The patch of target covered by this antibody Fv is made mostly of loops, edged by a short stretch of helix and a strand. It is a mixed surface, with histidines, methionines and prolines lying among charged side chains. The target is a flavin reductase like domain-containing protein from Erwiniaceae, and the sequence may represent just one domain of it.

Target sequence: MTRNAFIHALESGVTGINIIATAGSAGRAGAVVDTLTSVSADRKLLMICLHRDHPLCPIIEENRRFSINVLSEMQKPIAQAFSGPDAQKEGFERGHWTESAAGNLLLHGAIAGFDCQLYHQLALDSHVLLVGEVQTVHRHPGMPLAKQARHYVLIQRDQP

Starting Fv: VH: EVKLVESGGDLVKPGGSLKLSCAASGFDFDDNAMSWVRQTPDKRLEWVATINLGGGYTYYPDSVKGRFTISRDNAKNTLYLQMSSLKSEDTAMYYCARNTENYYFVMDYWGQGTTVTVSS VL: DIELTQSPSSLTVTAGEKVTMSCKSSQSPDDDDGYDSYATWYQQKPGQPPKLLIYWTDIRASGVPDRFTGSGSGRDFTLTISSVQAEDLAVYYCQNEEDYIITFGAGTKLELK

Here is the predicted structure of the unmutated complex.
Amino acid sequence: MTRNAFIHALESGVTGINIIATAGSAGRAGAVVDTLTSVSADRKLLMICLHRDHPLCPIIEENRRFSINVLSEMQKPIAQAFSGPDAQKEGFERGHWTESAAGNLLLHGAIAGFDCQLYHQLALDSHVLLVGEVQTVHRHPGMPLAKQARHYVLIQRDQP
Amino acid sequence: EVKLVESGGDLVKPGGSLKLSCAASGFDFDDNAMSWVRQTPDKRLEWVATINLGGGYTYYPDSVKGRFTISRDNAKNTLYLQMSSLKSEDTAMYYCARNTENYYFVMDYWGQGTTVTVSS
Amino acid sequence: DIELTQSPSSLTVTAGEKVTMSCKSSQSPDDDDGYDSYATWYQQKPGQPPKLLIYWTDIRASGVPDRFTGSGSGRDFTLTISSVQAEDLAVYYCQNEEDYIITFGAGTKLELK
């Protein structure tokens, strides 16, 4: 099995687009992530996966907290800003961000916001799994921003 | 720059049907949710319908649910409102509105409106 | 269903005065569902469509002068005009959204003496 065959298989599904953000003594930073998953509903744990060399990793480690902001389809420009060469400046200049009680940055209008304390991190090969314990959640109406096979896609409800 | 031009407003009898259109220009129409909002003769604003970017999800208040259908044609940059079983309380100025970049239910640009009168 | 109550229904003031108007939403049966409540304010001048003024309770729309300030939390929202000018004569509508239902207040009419 080739690396390309593996990646193409992974990309076949539809994924949501999220912004992970952190703020604290190490400063603020954010990135696009599409690896959000639930770990435990009882403990309110979620996790995301980042490349270990990602600049966000040491910042989150120092700040001990992060937010996950699930983007709506109306928020594609925010995802694009965080994917560009000046992401740390241009990203936070798009949309409106409010500091949570825990000190994280929450994006206004995101269809879900998870305000997390860093619960655990696990280094695996080239990547780090970051597990967050969710302190509060915020919800807003909207359809999610989505990708399939590296393309932004529109989700359509199946008719009854 | 941004333009929303409503058309199709008319005088109709109770029980009748009417289809409104809204021509959009000056922005990427398929990147925005769109809404219809009406203003009744007493100047009250009433939300009528919202449709998402692709048209797959539509939202209505109970007062029009089942009687009105919002739709869009992104290839033609056009929003529609199909109204049926019209009642006298549907008499209003109907506005086409663009929803903001970040919020489905905040309307940052409104057209001039088209008048629907339901009268015997 | 949610009702928005705006008060007062009308105001008559002298140019340069500070004006405050209120918007209050009724209680939703499902308040603990993580939905945050936010107010949106529109300005409507005679013969014109409504114009977005404030959204997300306190964010001014593009081109809106900083004499307009939105505030509030929970179910109580306020629009303040720090120094009323002649061009501010309009009806001001608040709007709220809860559970995919949009509700408008009845409006506050602002007039000058």

Every structure here is a computed model, and every binding outcome is a prediction drawn from those models, not a measurement. Numbering runs sequentially along each chain, not by an antibody scheme. Binder residues carry a VH or VL label, and unlabelled residues belong to the target.

At the outset, VH meets Glu73 and Met74, while VL lies along the stretch from His138 to Gly142 and reaches His96 and His108. Each variant is built on the best design so far, the incumbent, and compared with it.

The first variant changes VH Tyr104 to Arg, in CDR-H3, and predicted binding is worse. The tyrosine hydrogen-bonds to Glu73 and packs against Glu73, Met74 and Gly142. Arginine might seem a natural partner for a glutamate, but the complex can no longer be modelled with confidence, so there are no new contacts to interpret. The starting design remains the incumbent.

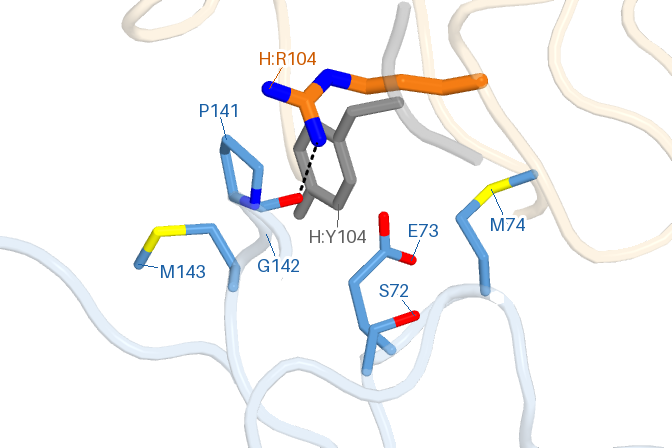
VH Tyr104 to Arg near Glu73, Met74 and Gly142, with the old side chain in gray, the new one in orange and target residues in blue. The close-ups each come from a single predicted structure, whose polar contacts are dashed; the text goes by what most predictions agree on, which may be fewer bonds.

Under VL Tyr100 to Trp, in CDR-L3, computed affinity goes up. The tyrosine rests on Pro141 and hydrogen-bonds to the backbone of Gly142. Tryptophan gives up that bond but packs against both residues. Proline and glycine offer a surface that a broad, flat ring can cover well, which probably repays the loss. This variant becomes the incumbent.

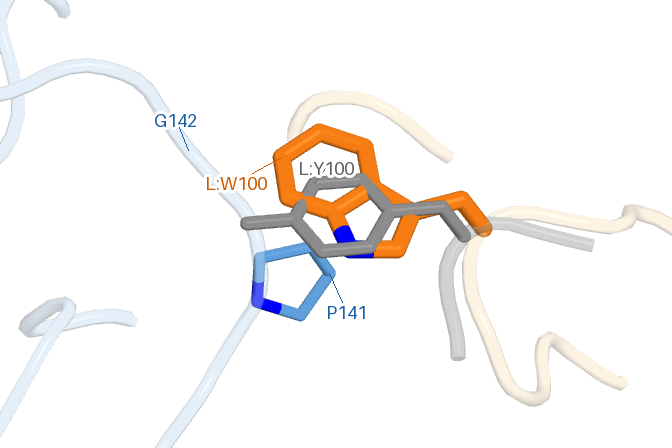
VL Tyr100 to Trp beside Pro141 and Gly142.

In silico, VL Trp56 to Ser, in CDR-L2, should leave affinity about the same. The indole's packing against His108, Gly109 and His140 gives way to a hydrogen bond from serine to His108. Neighbours seem to compensate, as VH Tyr103 picks up His140 and VL Ile59 picks up His108. The edit is not kept.

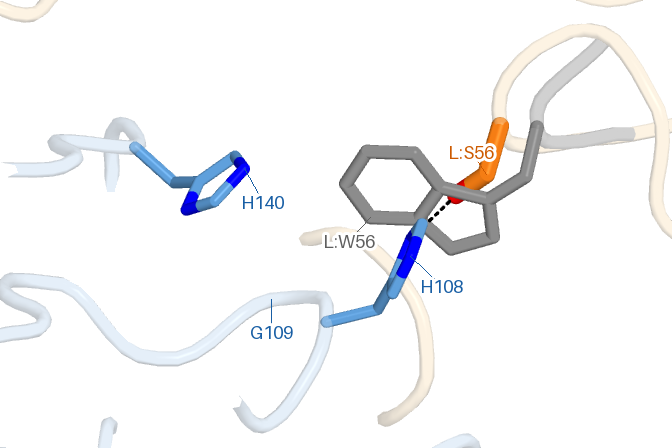
VL Trp56 to Ser with His108, Gly109 and His140.

VH Tyr104 to Arg comes up again, now alongside VL Trp100, and this binder should bind far less avidly than the incumbent. Here the tyrosine also touches Met143 and hydrogen-bonds to its backbone. Arginine again yields no reliable model. A long, charged side chain may be a poor match for a spot flanked by methionines, even with Glu73 close by. The incumbent stands.

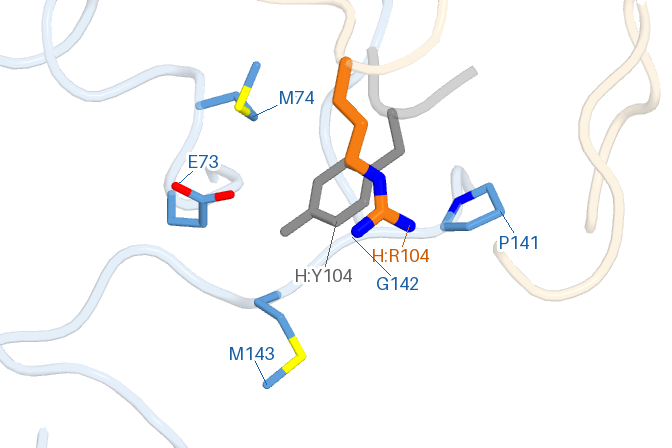
VH Tyr104 to Arg among Glu73, Met74, Gly142 and Met143.

Together, VH Tyr103 to Trp and VL Tyr35 to Phe are predicted to weaken binding sharply. In the incumbent, the CDR-H3 tyrosine lies against His108 and Gly109, and the CDR-L1 tyrosine against Pro141. One edit enlarges a ring and the other removes a hydroxyl, but the resulting model is too uncertain to show what either does. The blame cannot be assigned, and both are dropped.

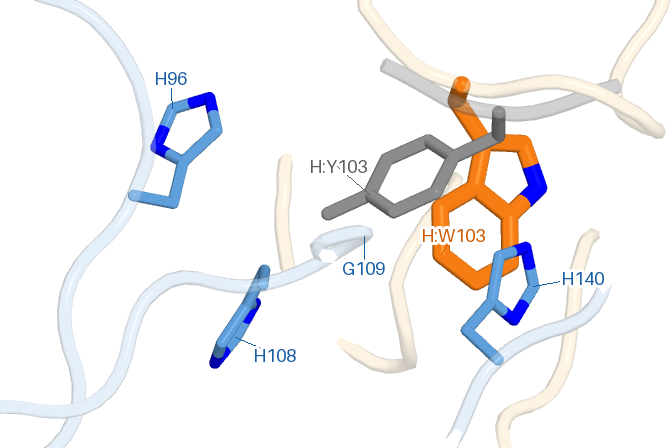
VH Tyr103 to Trp near His96, His108, Gly109 and His140.

Under VH Asp31 to Val, in CDR-H1, modelled binding is essentially unaffected. The aspartate only grazes Met74 and Lys76, and the valine only grazes Met74. At the rim of the interface, trading a charge for a small hydrophobic group apparently matters little. The incumbent keeps its aspartate.

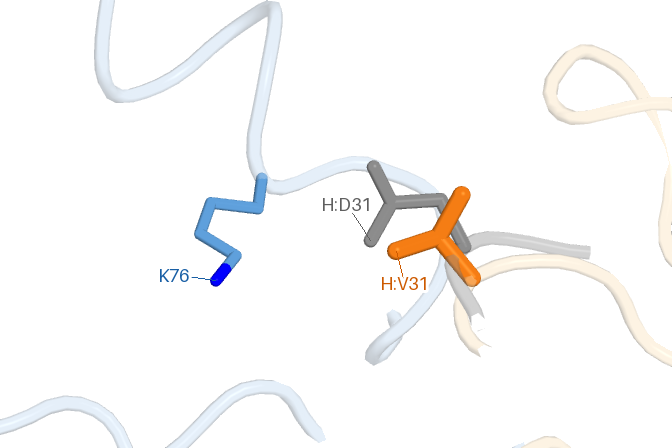
VH Asp31 to Val near Lys76.

With VH Asn102 to Tyr, in CDR-H3, predicted affinity rises. The asparagine sits near several target residues without making firm contact. Tyrosine reaches Gln75, Pro77 and Ile78 at the helix, as well as Arg94 and Gly95 in a nearby loop. The salt bridge from VH Glu101 to Arg94 disappears, but filling this underused space seems to be worth more. The edit is carried forward.

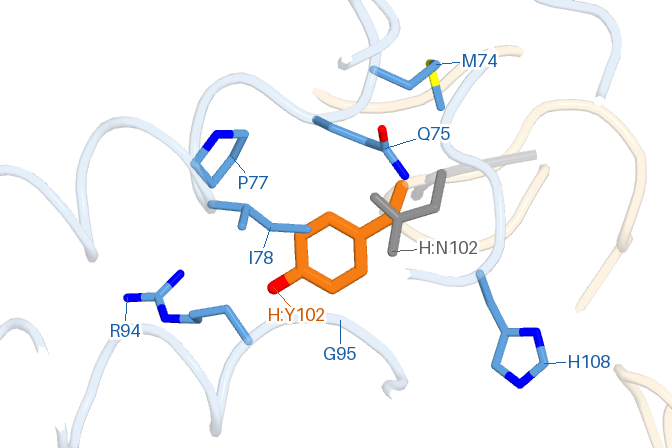
VH Asn102 to Tyr with Gln75, Pro77, Ile78, Arg94 and Gly95.

In silico, VH Tyr104 to Ile should lower affinity. Isoleucine packs against Met74 and Pro141 but cannot make the tyrosine's hydrogen bonds to Glu73 and the Met143 backbone. VH Tyr102 also loses touch with Pro77 and Arg94, so the cost may partly lie in how a side chain branched close to the backbone shifts the loop. The edit is discarded.

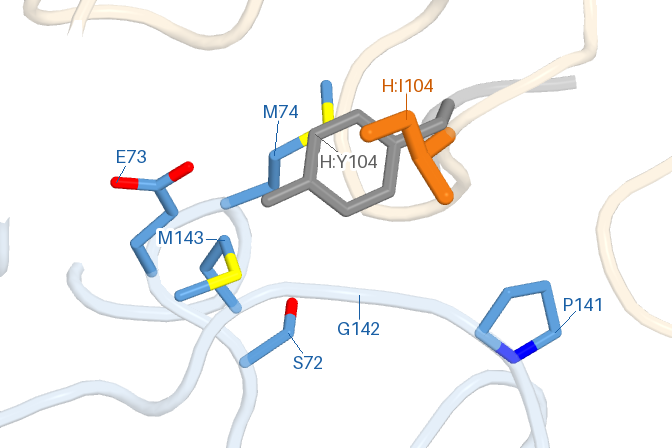
VH Tyr104 to Ile with Glu73, Met74, Pro141 and Met143.

A binder with VH Tyr104 to Lys is expected to bind much less avidly than the incumbent. As with arginine, the tyrosine's packing and hydrogen bonds give way to a complex with no trustworthy arrangement. The shared result suggests that this position is unfriendly to positive charge. The tyrosine stays.

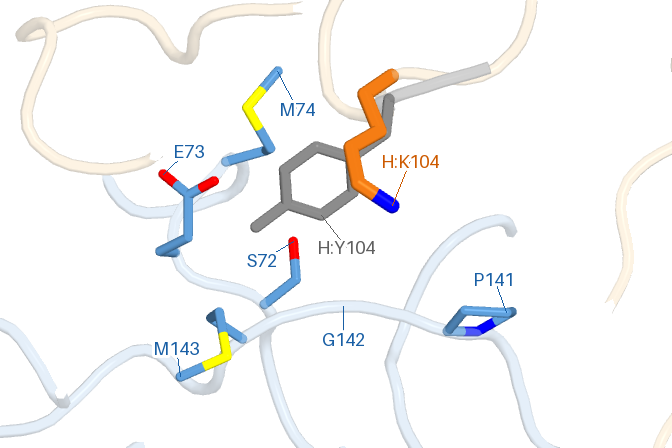
VH Tyr104 to Lys near Glu73, Met74, Gly142 and Met143.

VL Trp56 to Phe improves predicted binding. The smaller ring keeps His108 and Gly109 while letting go of His140, which VL Tyr35 now contacts. VL Asp36 also gains a backbone-to-backbone hydrogen bond with Arg139. Since serine was tolerated too, the indole's bulk looks unnecessary, and phenylalanine may preserve useful packing while letting CDR-L1 settle. This is the new incumbent.

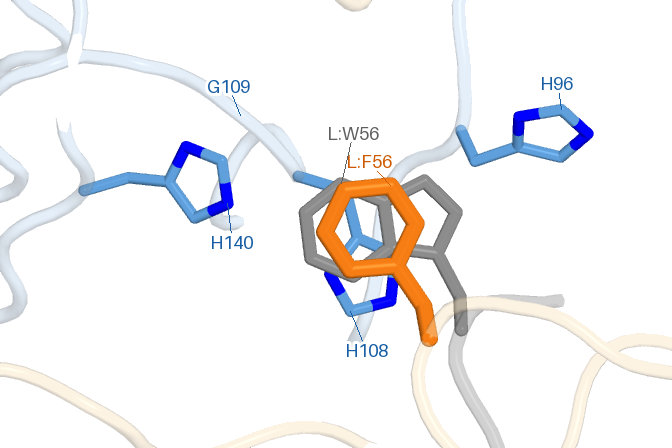
VL Trp56 to Phe with His108, Gly109 and His140.

Under VH Tyr102 to Leu, computed binding is worse. Leucine holds on to Pro77 and Ile78 but falls short of Arg94 and Gly95, and VH Tyr103 loses a hydrogen bond to the His96 backbone. The VH Glu101 salt bridge returns without rescuing the variant. The site appears to favor a side chain that spans helix and loop, so tyrosine is retained.

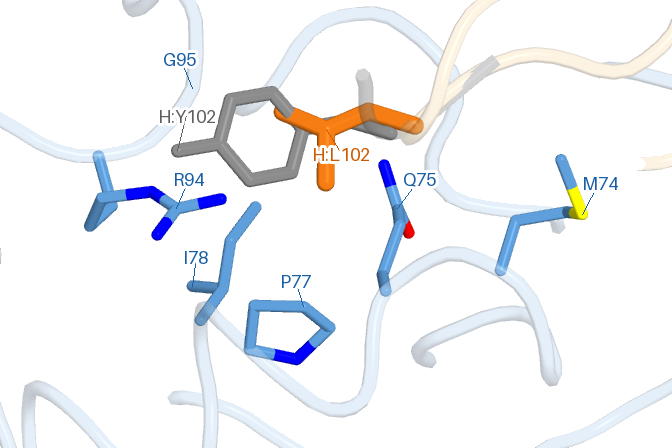
VH Tyr102 to Leu with Pro77, Ile78, Arg94 and Gly95.

Under VH Tyr57 to Asp, in CDR-H2, predicted affinity holds roughly steady. The tyrosine packs against Glu73, Met143, Leu154 and Ile155 and hydrogen-bonds to the Ile155 backbone. Aspartate merely brushes Met143 and the stretch from Ile155 to Arg157. Attraction to Arg157 might offset the loss, but no salt bridge appears, and the contacts do not explain the tie. The incumbent is unchanged.

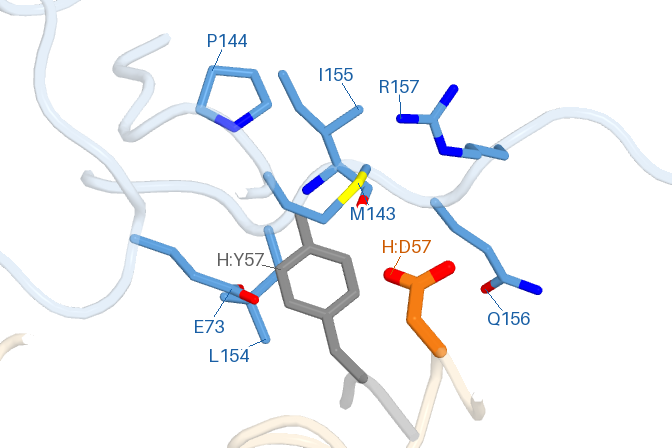
VH Tyr57 to Asp near Met143, Ile155, Gln156 and Arg157.

In silico, VH Tyr103 to Leu should reduce affinity. By now this tyrosine hydrogen-bonds to both the side chain and backbone of His96, besides packing against His108 and Gly109. Leucine has no hydroxyl and makes only glancing contact, and VL Tyr38 loses His108 as well. Both the ring and its polar tip probably contribute, and the edit is not taken up.

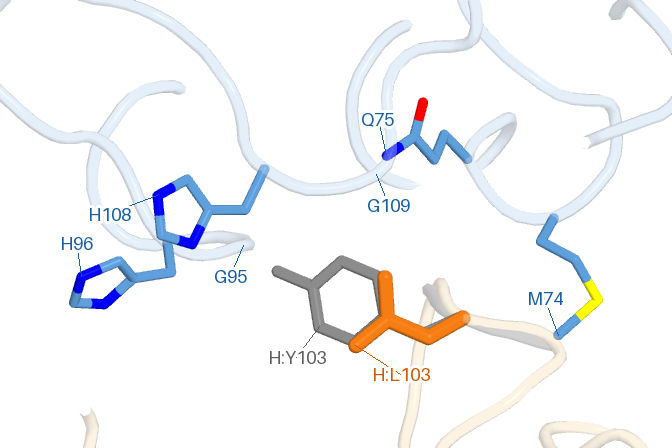
VH Tyr103 to Leu with His96, His108 and Gly109.

With VL Ile59 to Leu, in CDR-L2, the binder should bind about as avidly as the incumbent. Both side chains rest against His96, and the surrounding contacts stay put. This spot seems indifferent to where the side chain branches. Isoleucine remains.

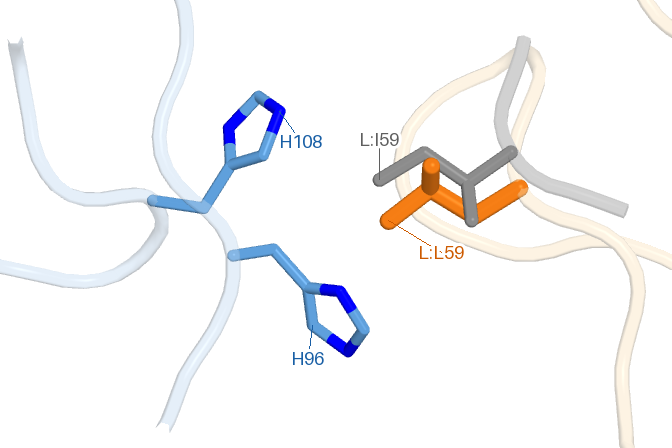
VL Ile59 to Leu beside His96 and His108.

VL Tyr55 to Val, a framework edit just before CDR-L2, weakens modelled binding. The tyrosine both packs against His96 and hydrogen-bonds to it, whereas valine makes no lasting contact with the target. Across the interface, VH Tyr57 also loses contacts. Valine is probably too short to hold this edge, a reminder that framework residues can be part of the binding surface. The edit is left behind.

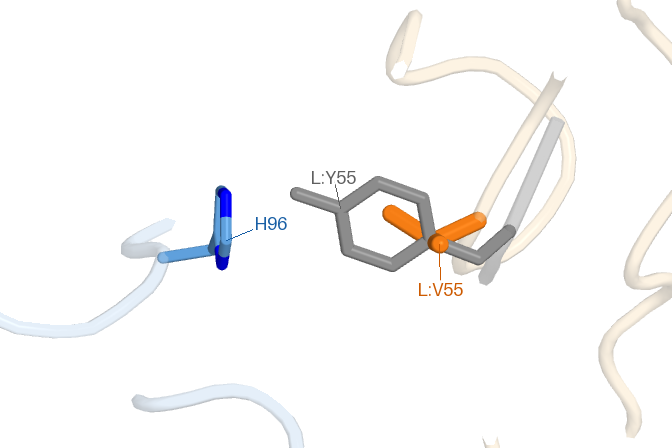
VL Tyr55 to Val beside His96.

Under VH Tyr104 to Leu combined with VL Gly34 to Pro, predicted binding is better. Leucine keeps the packing against Met74 and gives up the tyrosine's hydrogen bonds. In CDR-L1, proline loses the glycine's backbone hydrogen bond with Arg139, and VL Asp33 loses one too, while VH Tyr59 gains contact with Met143.

The contacts alone do not explain the gain. Proline may stiffen its loop, or leucine may fit CDR-H3 more comfortably than isoleucine did, but neither edit is tested alone. Both pass into the incumbent.

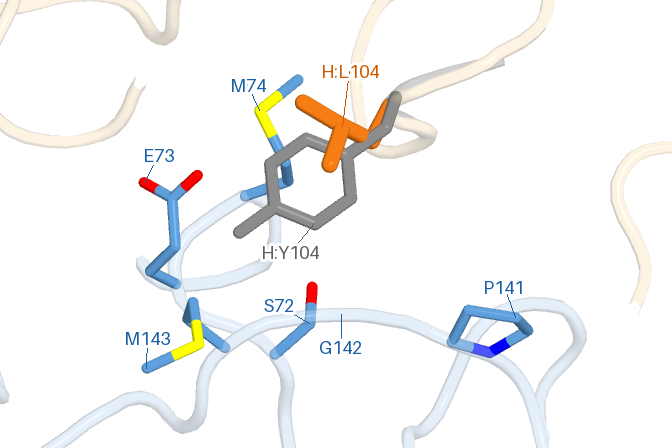
VH Tyr104 to Leu with Glu73, Met74, Gly142 and Met143.

Under VH Tyr57 to Phe, computed affinity goes down. Without the hydroxyl, the hydrogen bond to the Ile155 backbone is gone. The ring keeps Met143 but trades Glu73 and Leu154 for Gln156 and Arg157, and VH Tyr59 loses Met143. Aspartate lacked that bond too, at little cost, so the trouble may be an unanchored ring settling in a less useful place. The tyrosine is kept.

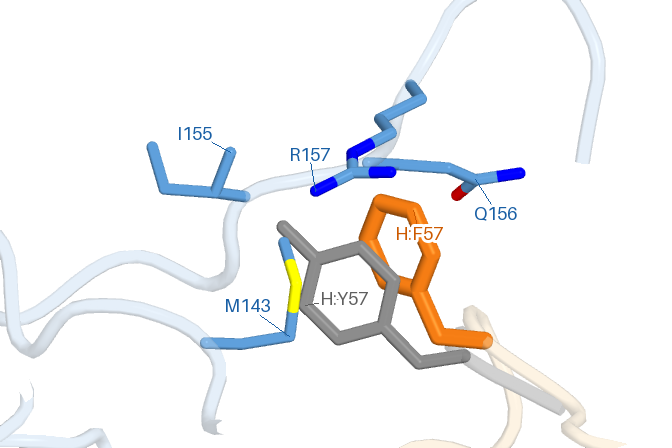
VH Tyr57 to Phe with Met143, Ile155, Gln156 and Arg157, the old binder laid onto the new pose.

The best design overall therefore carries VH Asn102 to Tyr, VH Tyr104 to Leu, VL Gly34 to Pro, VL Trp56 to Phe and VL Tyr100 to Trp. It is predicted to bind far better than the start, with a confidently modelled interface.

Final Fv: VH: EVKLVESGGDLVKPGGSLKLSCAASGFDFDDNAMSWVRQTPDKRLEWVATINLGGGYTYYPDSVKGRFTISRDNAKNTLYLQMSSLKSEDTAMYYCARNTEYYLFVMDYWGQGTTVTVSS VL: DIELTQSPSSLTVTAGEKVTMSCKSSQSPDDDDPYDSYATWYQQKPGQPPKLLIYFTDIRASGVPDRFTGSGSGRDFTLTISSVQAEDLAVYYCQNEEDWIITFGAGTKLELK

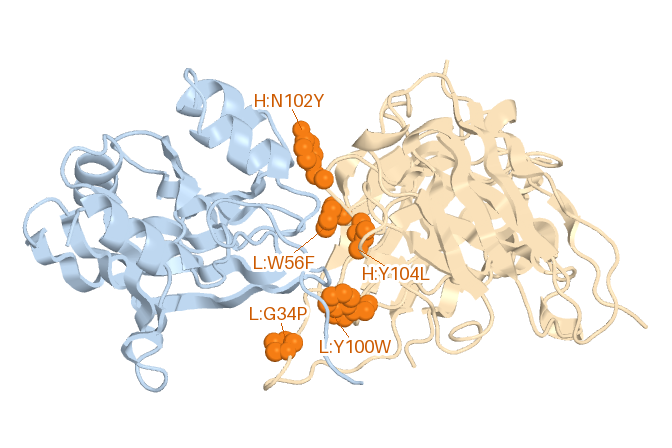
The whole final complex, with the target in pale blue, the binder in pale orange and side chains that differ from the start as orange spheres.

For this target, the predictions favor aromatic side chains matched to each patch. They favor tyrosine at VH 102 to span Pro77, Ile78, Arg94 and Gly95, and tyrosines at VH 103 and VL 55 to pack and hydrogen-bond around His96. Tryptophan suits VL 100, over Pro141 and Gly142, while the smaller phenylalanine suits VL 56, against His108 and Gly109. VL Asp33 and VL Asp36 supply polar contacts to Arg139 and His138, though neither is tested by an edit.

At VH 104, beside Met74, the models favor tyrosine, or leucine when paired with VL Pro34. They argue against arginine, lysine or isoleucine there, against the aliphatic replacements tried at VH 102, VH 103 and VL 55, and against phenylalanine at VH 57. The pairing of VH Trp103 with VL Phe35 is also one to avoid, while VH 31 and VL 59 tolerate the swaps tried without any predicted gain.